The target was a 2Fe-2S ferredoxin-type domain-containing protein from Vibrio.

Target sequence: MTVELVVNNKTNMVTKGESISDKAHSIEGAEFSCLKGKCGRCLVEVINGELGHLSNSELEFLKLMGLATDGKYRLLCQGIAKSNAVVRKF

Starting minibinder: SRRLRKILREINNVVRRAKSERELISILITTVSVFVHDMRNGKMSKRTLVRIIRHIIREAEKNGYPKAARHFKRILENVEAMN

Folding the sequences together gives this model.
Amino acid sequence: MTVELVVNNKTNMVTKGESISDKAHSIEGAEFSCLKGKCGRCLVEVINGELGHLSNSELEFLKLMGLATDGKYRLLCQGIAKSNAVVRKF
Amino acid sequence: SRRLRKILREINNVVRRAKSERELISILITTVSVFVHDMRNGKMSKRTLVRIIRHIIREAEKNGYPKAARHFKRILENVEAMN
């Protein structure tokens, strides 16, 4: 079963429940580097939907950068594809 | 150093070319986050990172971007408090 992850208007199909880091090589519209929630290359704003629980490294990053930790901003590599979501590059 | 001068020149270009304060904040947050990662991996000193962030703040103030300046002052405080 797949869900739709839209990144900067680029549609990506991912398996429901899949870690986005596992598909980072194929995700169009996003940049990835560390895949550990530390470098910020994959920082996005969540427009619609949700990407699951925020990891501890992601929370530390967001706090350091002065960004909200309520799910409005995510490090995409730390997300889980639970349902359709729309994000855009921060 | 040559690396630092290049970085500061690129920041000046970003500030000059930004189409909005929101865009400026977005680009510079991403830029600083990469340098924080570099610092944690030993590729950049904390002192150099602090100098870069102070430069961002100065350029934002000079070019009329008070929200950007305020945001990066907060980041600077957080970076200075690391370790």
């Amino acid at each position: 079963m797949t869900v739709e992850l839209v990144v900067n208007n680029k549609t990506n199909m991912v398996t429901k429940g899949e870690s986005i880091s596992d598909k980072a090589h194929s995700i169009e519209g996003a940049e990835f580097s560390c895949l550990k929630g530390k470098c910020g290359r994959c920082l996005v704003e969540v427009i619609n939907g949700e990407l699951g629980h925020l990891s501890n490294s992601e929370l530390e990053f967001l706090k350091l950068m002065g960004l909200a930790t309520d799910g409005k901003y995510r490090l995409l590599c730390q997300g889980i594809a639970k349902s359709n979501a729309v994000v855009r590059k921060f | 150093s040559r690396r630092l001068r290049k970085i500061l020149r690129e920041i000046n270009n970003v500030v000059r070319r930004a189409k909005s304060e929101r865009e400026l904040i977005s680009i510079l947050i991403t830029t600083v986050s990469v340098f924080v990662h570099d610092m944690r991996n030993g590729k950049m000193s904390k002192r150099t990172l602090v100098r870069i962030i102070r430069h961002i703040i100065r350029e934002a103030e000079k070019n009329g971007y008070p929200k950007a300046a305020r945001h990066f002052k907060r980041i600077l405080e957080n970076v200075e408090a690391m370790n």

All structures and binding outcomes here came from computed predictions of the interface, not from measurements.

## Candidate 1: R22D, I29A, R74L

Replacing these three binder residues gave a far poorer predicted binder than the start. R22 had formed a salt bridge with target E45, I29 had rested against target L67 and F90, and R74 had hydrogen-bonded to the target's G66 backbone. The candidate could not be placed reliably on the target. Charge repulsion and lost hydrophobic bulk were plausible causes, but could not be separated.

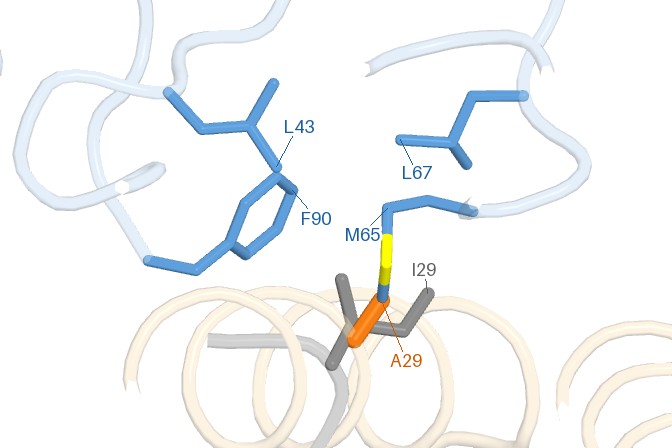
I29A beside target L43, M65, L67 and F90, with the old side chain gray, the new one orange and target residues blue. Here and below, any dashes link polar atoms that lie close in one sampled model; the text goes by what most predictions agree on, which may be fewer bonds.

## Candidate 2: V79Y

V79Y was predicted to be strongly deleterious. In binder helix 4, valine had only grazed target L64, whereas tyrosine lay against it. The added contact did not explain the loss, and the start remained the running best.

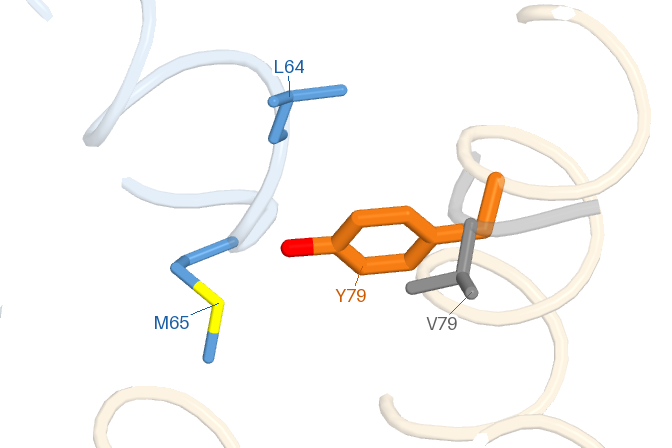
V79Y near target L64 and M65.

## Candidate 3: F35N, H37Y

This pair in binder helix 2 outperformed the start in silico and became the running best. Position 35 made no lasting target contact with either side chain. H37 had touched target C39, while Y37 covered C34, K38 and C39. Broader coverage of that loop was the likelier source of the gain, although neither replacement was tested alone.

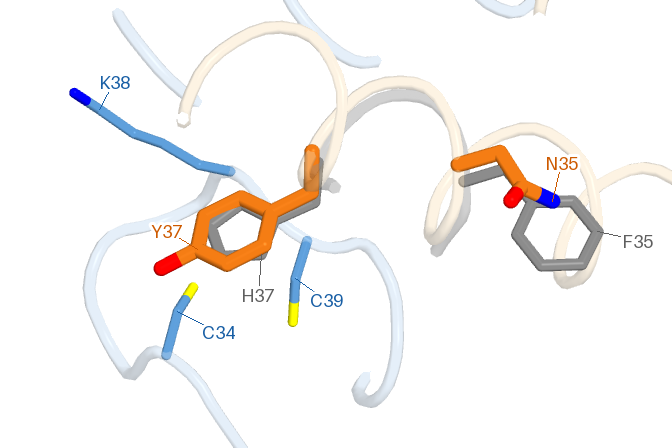
H37Y and F35N, with target C34, K38 and C39.

## Candidate 4: R22L, I75V, M82R

The combination underperformed the running best in silico. L22 lost the salt bridge to target E45, and V75 kept the contact with target M65. Where M82 had leaned on target L64, arginine only brushed L64 and E60. Binder R40 also lost its salt bridge to E60, so weaker charge pairing may have contributed.

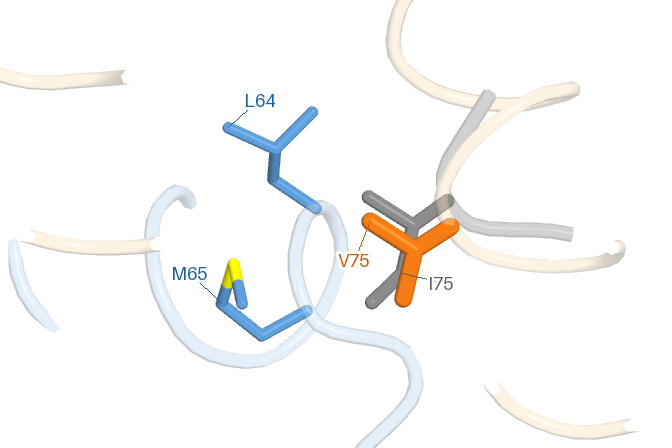
I75V beside target L64 and M65.

## Candidate 5: S33G, R74Q

Together, S33G and R74Q were predicted to be neutral and were not kept. S33 had hydrogen-bonded to the target's C39 backbone and touched F61 and M65, whereas glycine only skimmed these residues and K38. Q74 gave up what was by now a faint contact with target G66. The serine hydrogen bond appeared dispensable.

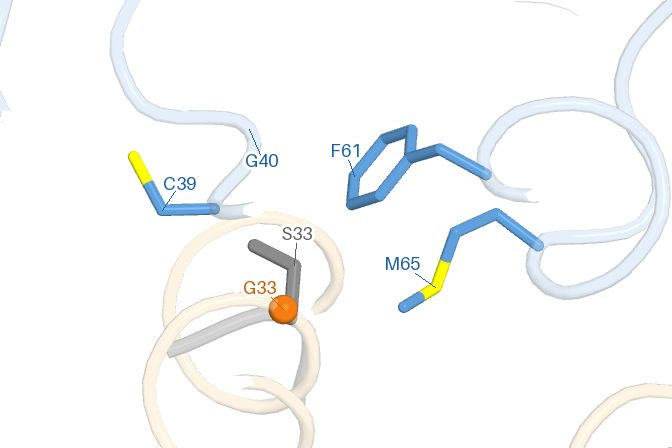
S33G near target C39, G40, F61 and M65.

## Candidate 6: S33V

S33V made a poorer predicted binder. Valine still met target F61 and M65 but lost the hydrogen bond to C39. Since glycine had also lacked that bond without an evident penalty, the likelier problem was a branched side chain in a tight space.

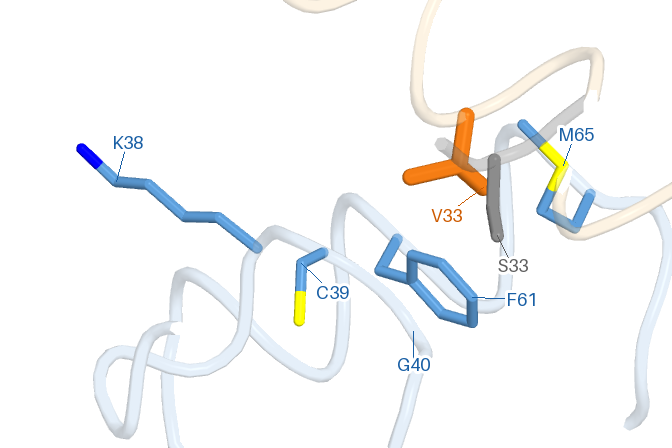
S33V among target K38, C39, G40, F61 and M65.

## Candidate 7: R22K, Y37V, I75R

In silico, this candidate underperformed by a wide margin. No dependable complex emerged, leaving the new contacts unknown. K22 preserved the charge that had paired with target E45, but V37 removed the ring covering the target's C34, K38 and C39, and R75 put a charge where isoleucine had met target M65. Either of the latter changes could have been costly.

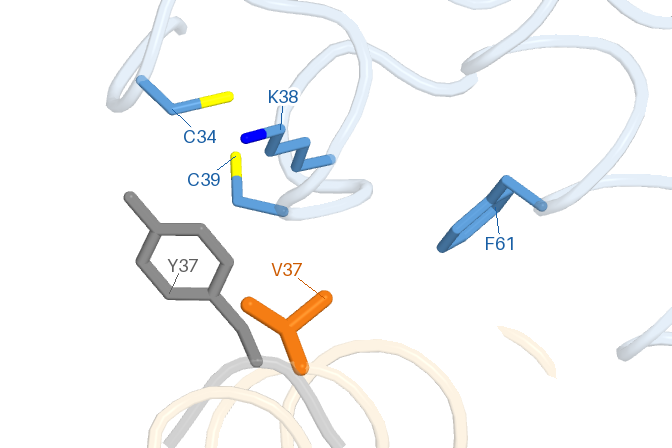
Y37V with target C34, K38, C39 and F61.

## Candidate 8: S26L

S26L was predicted to be strongly beneficial and became the running best. Serine had touched target F90 and hydrogen-bonded to its backbone. Leucine gave up that bond and nestled against both Y73 and F90, suggesting that this aromatic patch favored a hydrophobic partner. Binder E23 and I27 also reached F90. The gain came even though binder I29 lost contact with F90, binder V36 and N78 lost packing with target L64, and R22 approached the like-charged target K72.

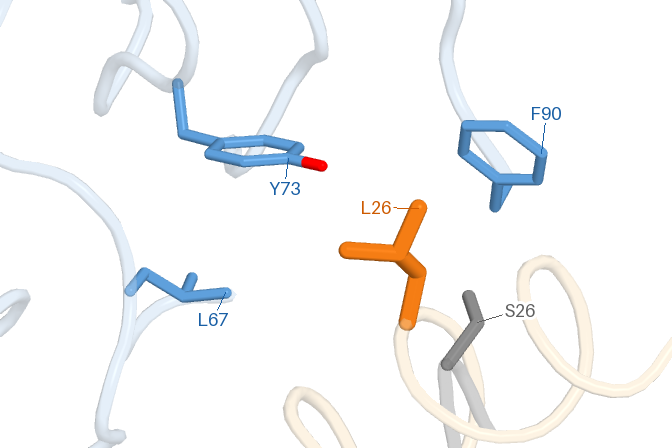
S26L beside target L67, Y73 and F90.

## Candidate 9: E23K, L26Y, V32I

These replacements produced a poorer predicted binder than the running best. K23 still touched target F90, and Y26 still touched Y73 and F90, but I32 lost valine's contact with target M65. Elsewhere, some contacts formed while others disappeared, including binder V34's backbone hydrogen bond to target C39. The larger side chains may have shifted helix 2, though no single replacement could be blamed.

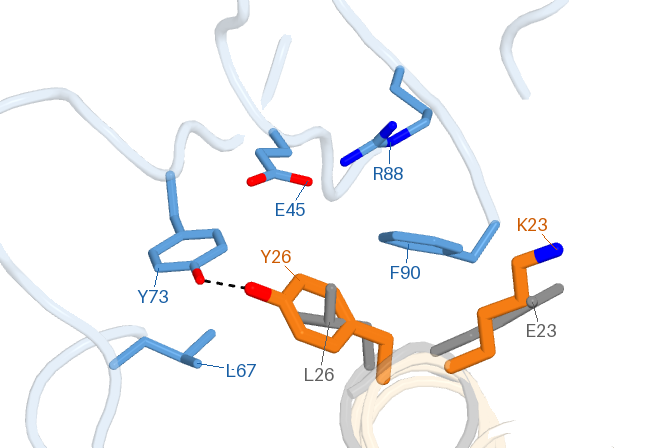
L26Y and E23K with target E45, L67, Y73, R88 and F90.

## Candidate 10: L26G

L26G was predicted to be deleterious. Glycine lost target Y73 and scarcely reached F90, and binder E23 and I27 lost F90 as well. The leucine thus seemed to support its neighbors' contacts along with its own. Glycine's low helix propensity may have added to the cost.

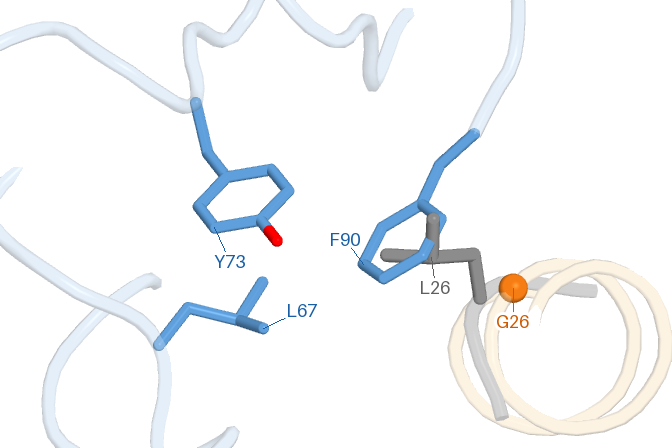
L26G near target L67, Y73 and F90.

## Candidate 11: L26I, V32A, R74I

This set performed on a par with the running best in silico and was not carried forward. I26 retained the contacts with target Y73 and F90, consistent with a preference for a medium-sized aliphatic side chain. A32 lost target M65, while binder V36 gained it, perhaps compensating. I74 lost only a glancing contact with target G66.

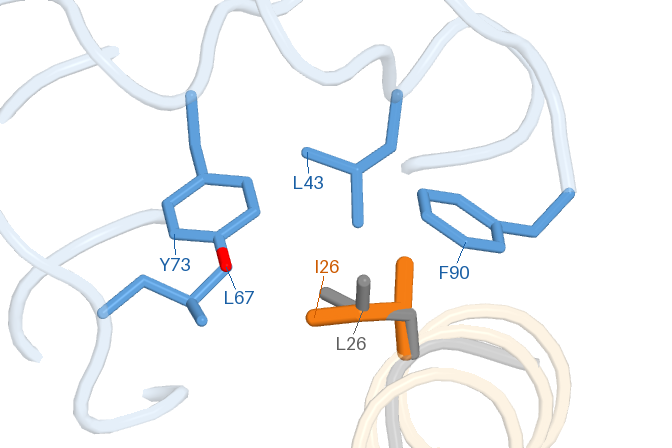
L26I with target L43, L67, Y73 and F90.

## Candidate 12: H71V, R74H

With these two helix 4 replacements, the binder underperformed in silico. H71 had hydrogen-bonded to the target's M65 backbone and lain against G66. Neither V71 nor H74 held a target contact. Because R74 had been replaced in neutral candidates, losing H71 was the more probable cause.

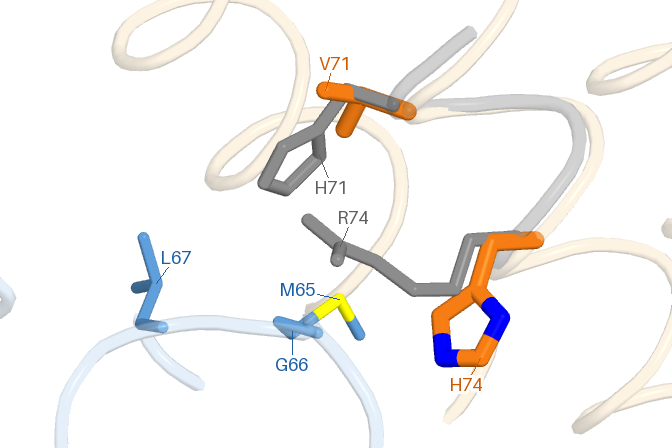
H71V and R74H near target M65, G66 and L67.

## Candidate 13: I75V

On its own, I75V was predicted to be neutral and was not adopted. Both side chains met target M65, so the smaller one apparently sufficed. This suggested that candidate 4 had suffered from its other replacements.

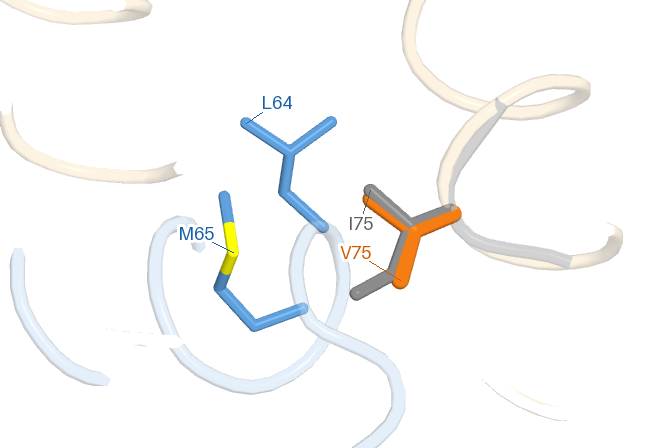
I75V next to target L64 and M65.

## Candidate 14: K73R

K73R left predicted binding essentially unchanged, and the running best stood. Neither side chain at binder position 73 engaged the target consistently. Binder R22 was no longer close to target K72, but this brought no evident benefit.

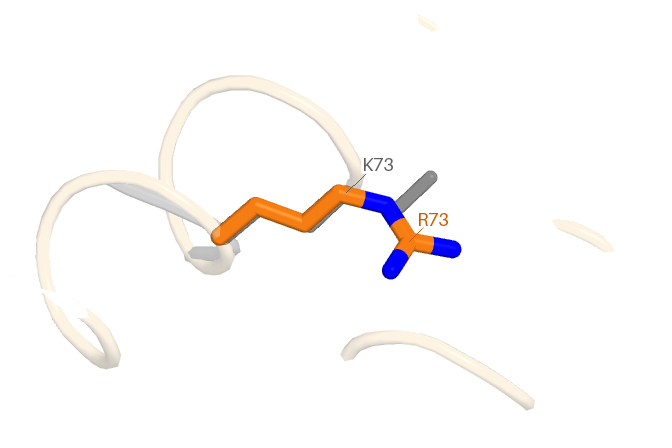
K73R, with no target residue close enough to be drawn.

## Candidate 15: R22Y, T30I, S33G

The three replacements yielded a better predicted binder, which became the running best. R22 had paired with target E45 but also sat near the positive K72 and R88. Y22 removed that like-charge proximity, hydrogen-bonded to target E45 and Y73, and laid its ring against both and F90. I30 made a firm contact with target L43, which threonine had only grazed, while G33 again gave up the hydrogen bond to C39. Binder E23, L26 and I29 gained contacts with target R88, L67 and F61, respectively. Y22 and I30 were the likely contributors, but neither was isolated.

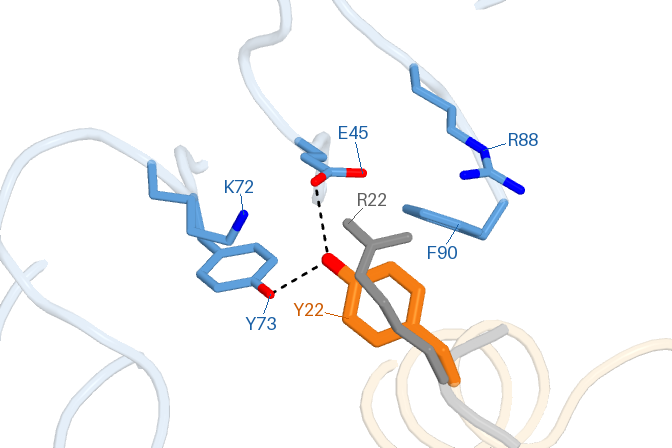
R22Y among target E45, K72, Y73, R88 and F90.

## Candidate 16: I29F, I75V, N78D

This combination was predicted to be highly deleterious, and its position on the target was too uncertain to assign contacts. I29 had fitted among target F61, M65 and L67, where phenylalanine may have been too bulky. N78 had donated a hydrogen bond to the target's L64 backbone, which a charged aspartate side chain cannot do. I75V, previously neutral alone, was the least likely cause.

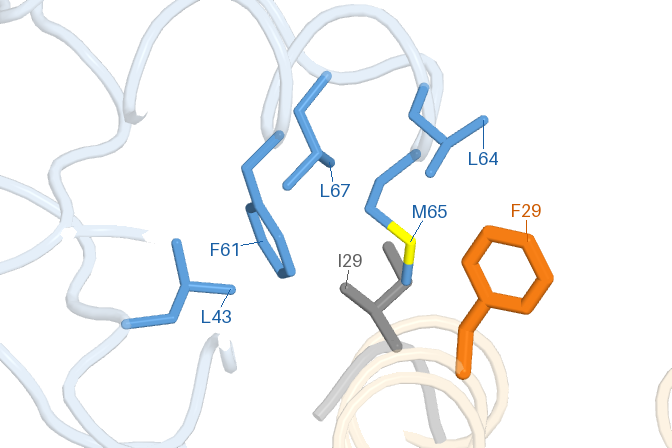
I29F with target L43, F61, L64, M65 and L67.

## Candidate 17: Y22F, I30A, N78E

The candidate carrying these replacements underperformed in silico. F22 stayed against target Y73 and F90 but, without a hydroxyl, lost the hydrogen bonds to E45 and Y73. A30 no longer reached target L43, although binder I29 now did. E78 touched target L64 without bonding to its backbone. Each replacement removed an interaction, so their shares of the loss remained unclear.

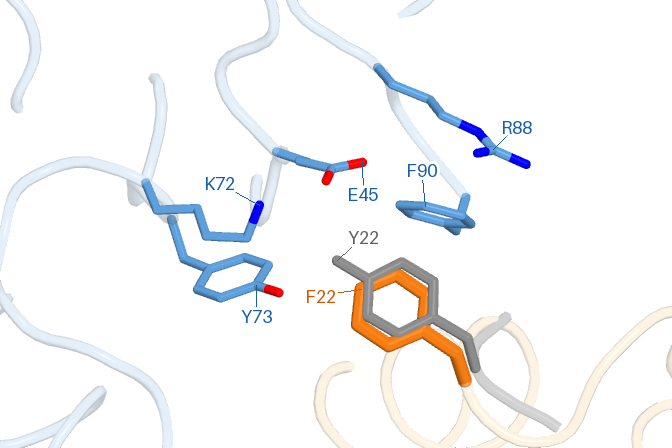
Y22F near target E45, K72, Y73, R88 and F90.

## Candidate 18: L26K

L26K gave a much poorer predicted binder. Lysine touched target F90 and hydrogen-bonded to its backbone, but lost leucine's contacts with L67 and Y73. Binder Y22 also lost its hydrogen bonds to target E45 and Y73, and new contacts elsewhere did not compensate. A charge in this hydrophobic patch probably disturbed the neighboring interactions too.

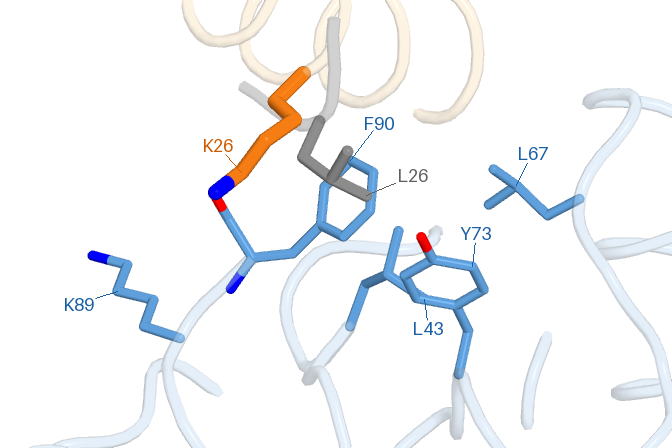
L26K with target L43, L67, Y73, K89 and F90.

## What the predictions favored

Candidate 15 was the overall best and a far better predicted binder than the start. It carried R22Y, S26L, T30I, S33G, F35N and H37Y.

Final sequence: SRRLRKILREINNVVRRAKSEYELILILIITVGVNVYDMRNGKMSKRTLVRIIRHIIREAEKNGYPKAARHFKRILENVEAMN

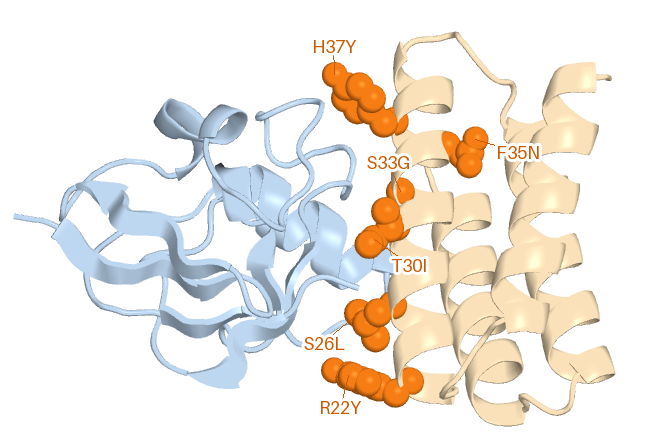
The final complex, with the target pale blue, the binder pale orange and side chains that differ from the start as orange spheres.

Binder helix 2 carried most of the modelled interface. The clearest preference was for leucine, or possibly isoleucine, at position 26, facing target L67, Y73 and F90. Around it, the favored design had a hydrogen-bonding tyrosine at 22 for target E45 and Y73, and aliphatic side chains at 29 for F61, M65 and L67 and at 30 for L43. Position 33 suited glycine or serine, and tyrosine at 37 covered the target loop around C39. Binder E23 and R40 formed salt bridges with target R88 and E60.

In helix 4, the predictions favored hydrogen-bond donors at 71 and 78 for the target's M65 and L64 backbone, with isoleucine or valine at 75. Binder positions 73 and 74 seemed to matter little.

Single replacements argued against lysine or glycine at 26, valine at 33 and tyrosine at 79. Less certainly, because they came only in combinations, the predictions disfavored alanine or phenylalanine at 29, valine at 37 or 71, arginine at 75, and acidic side chains at 22 or 78.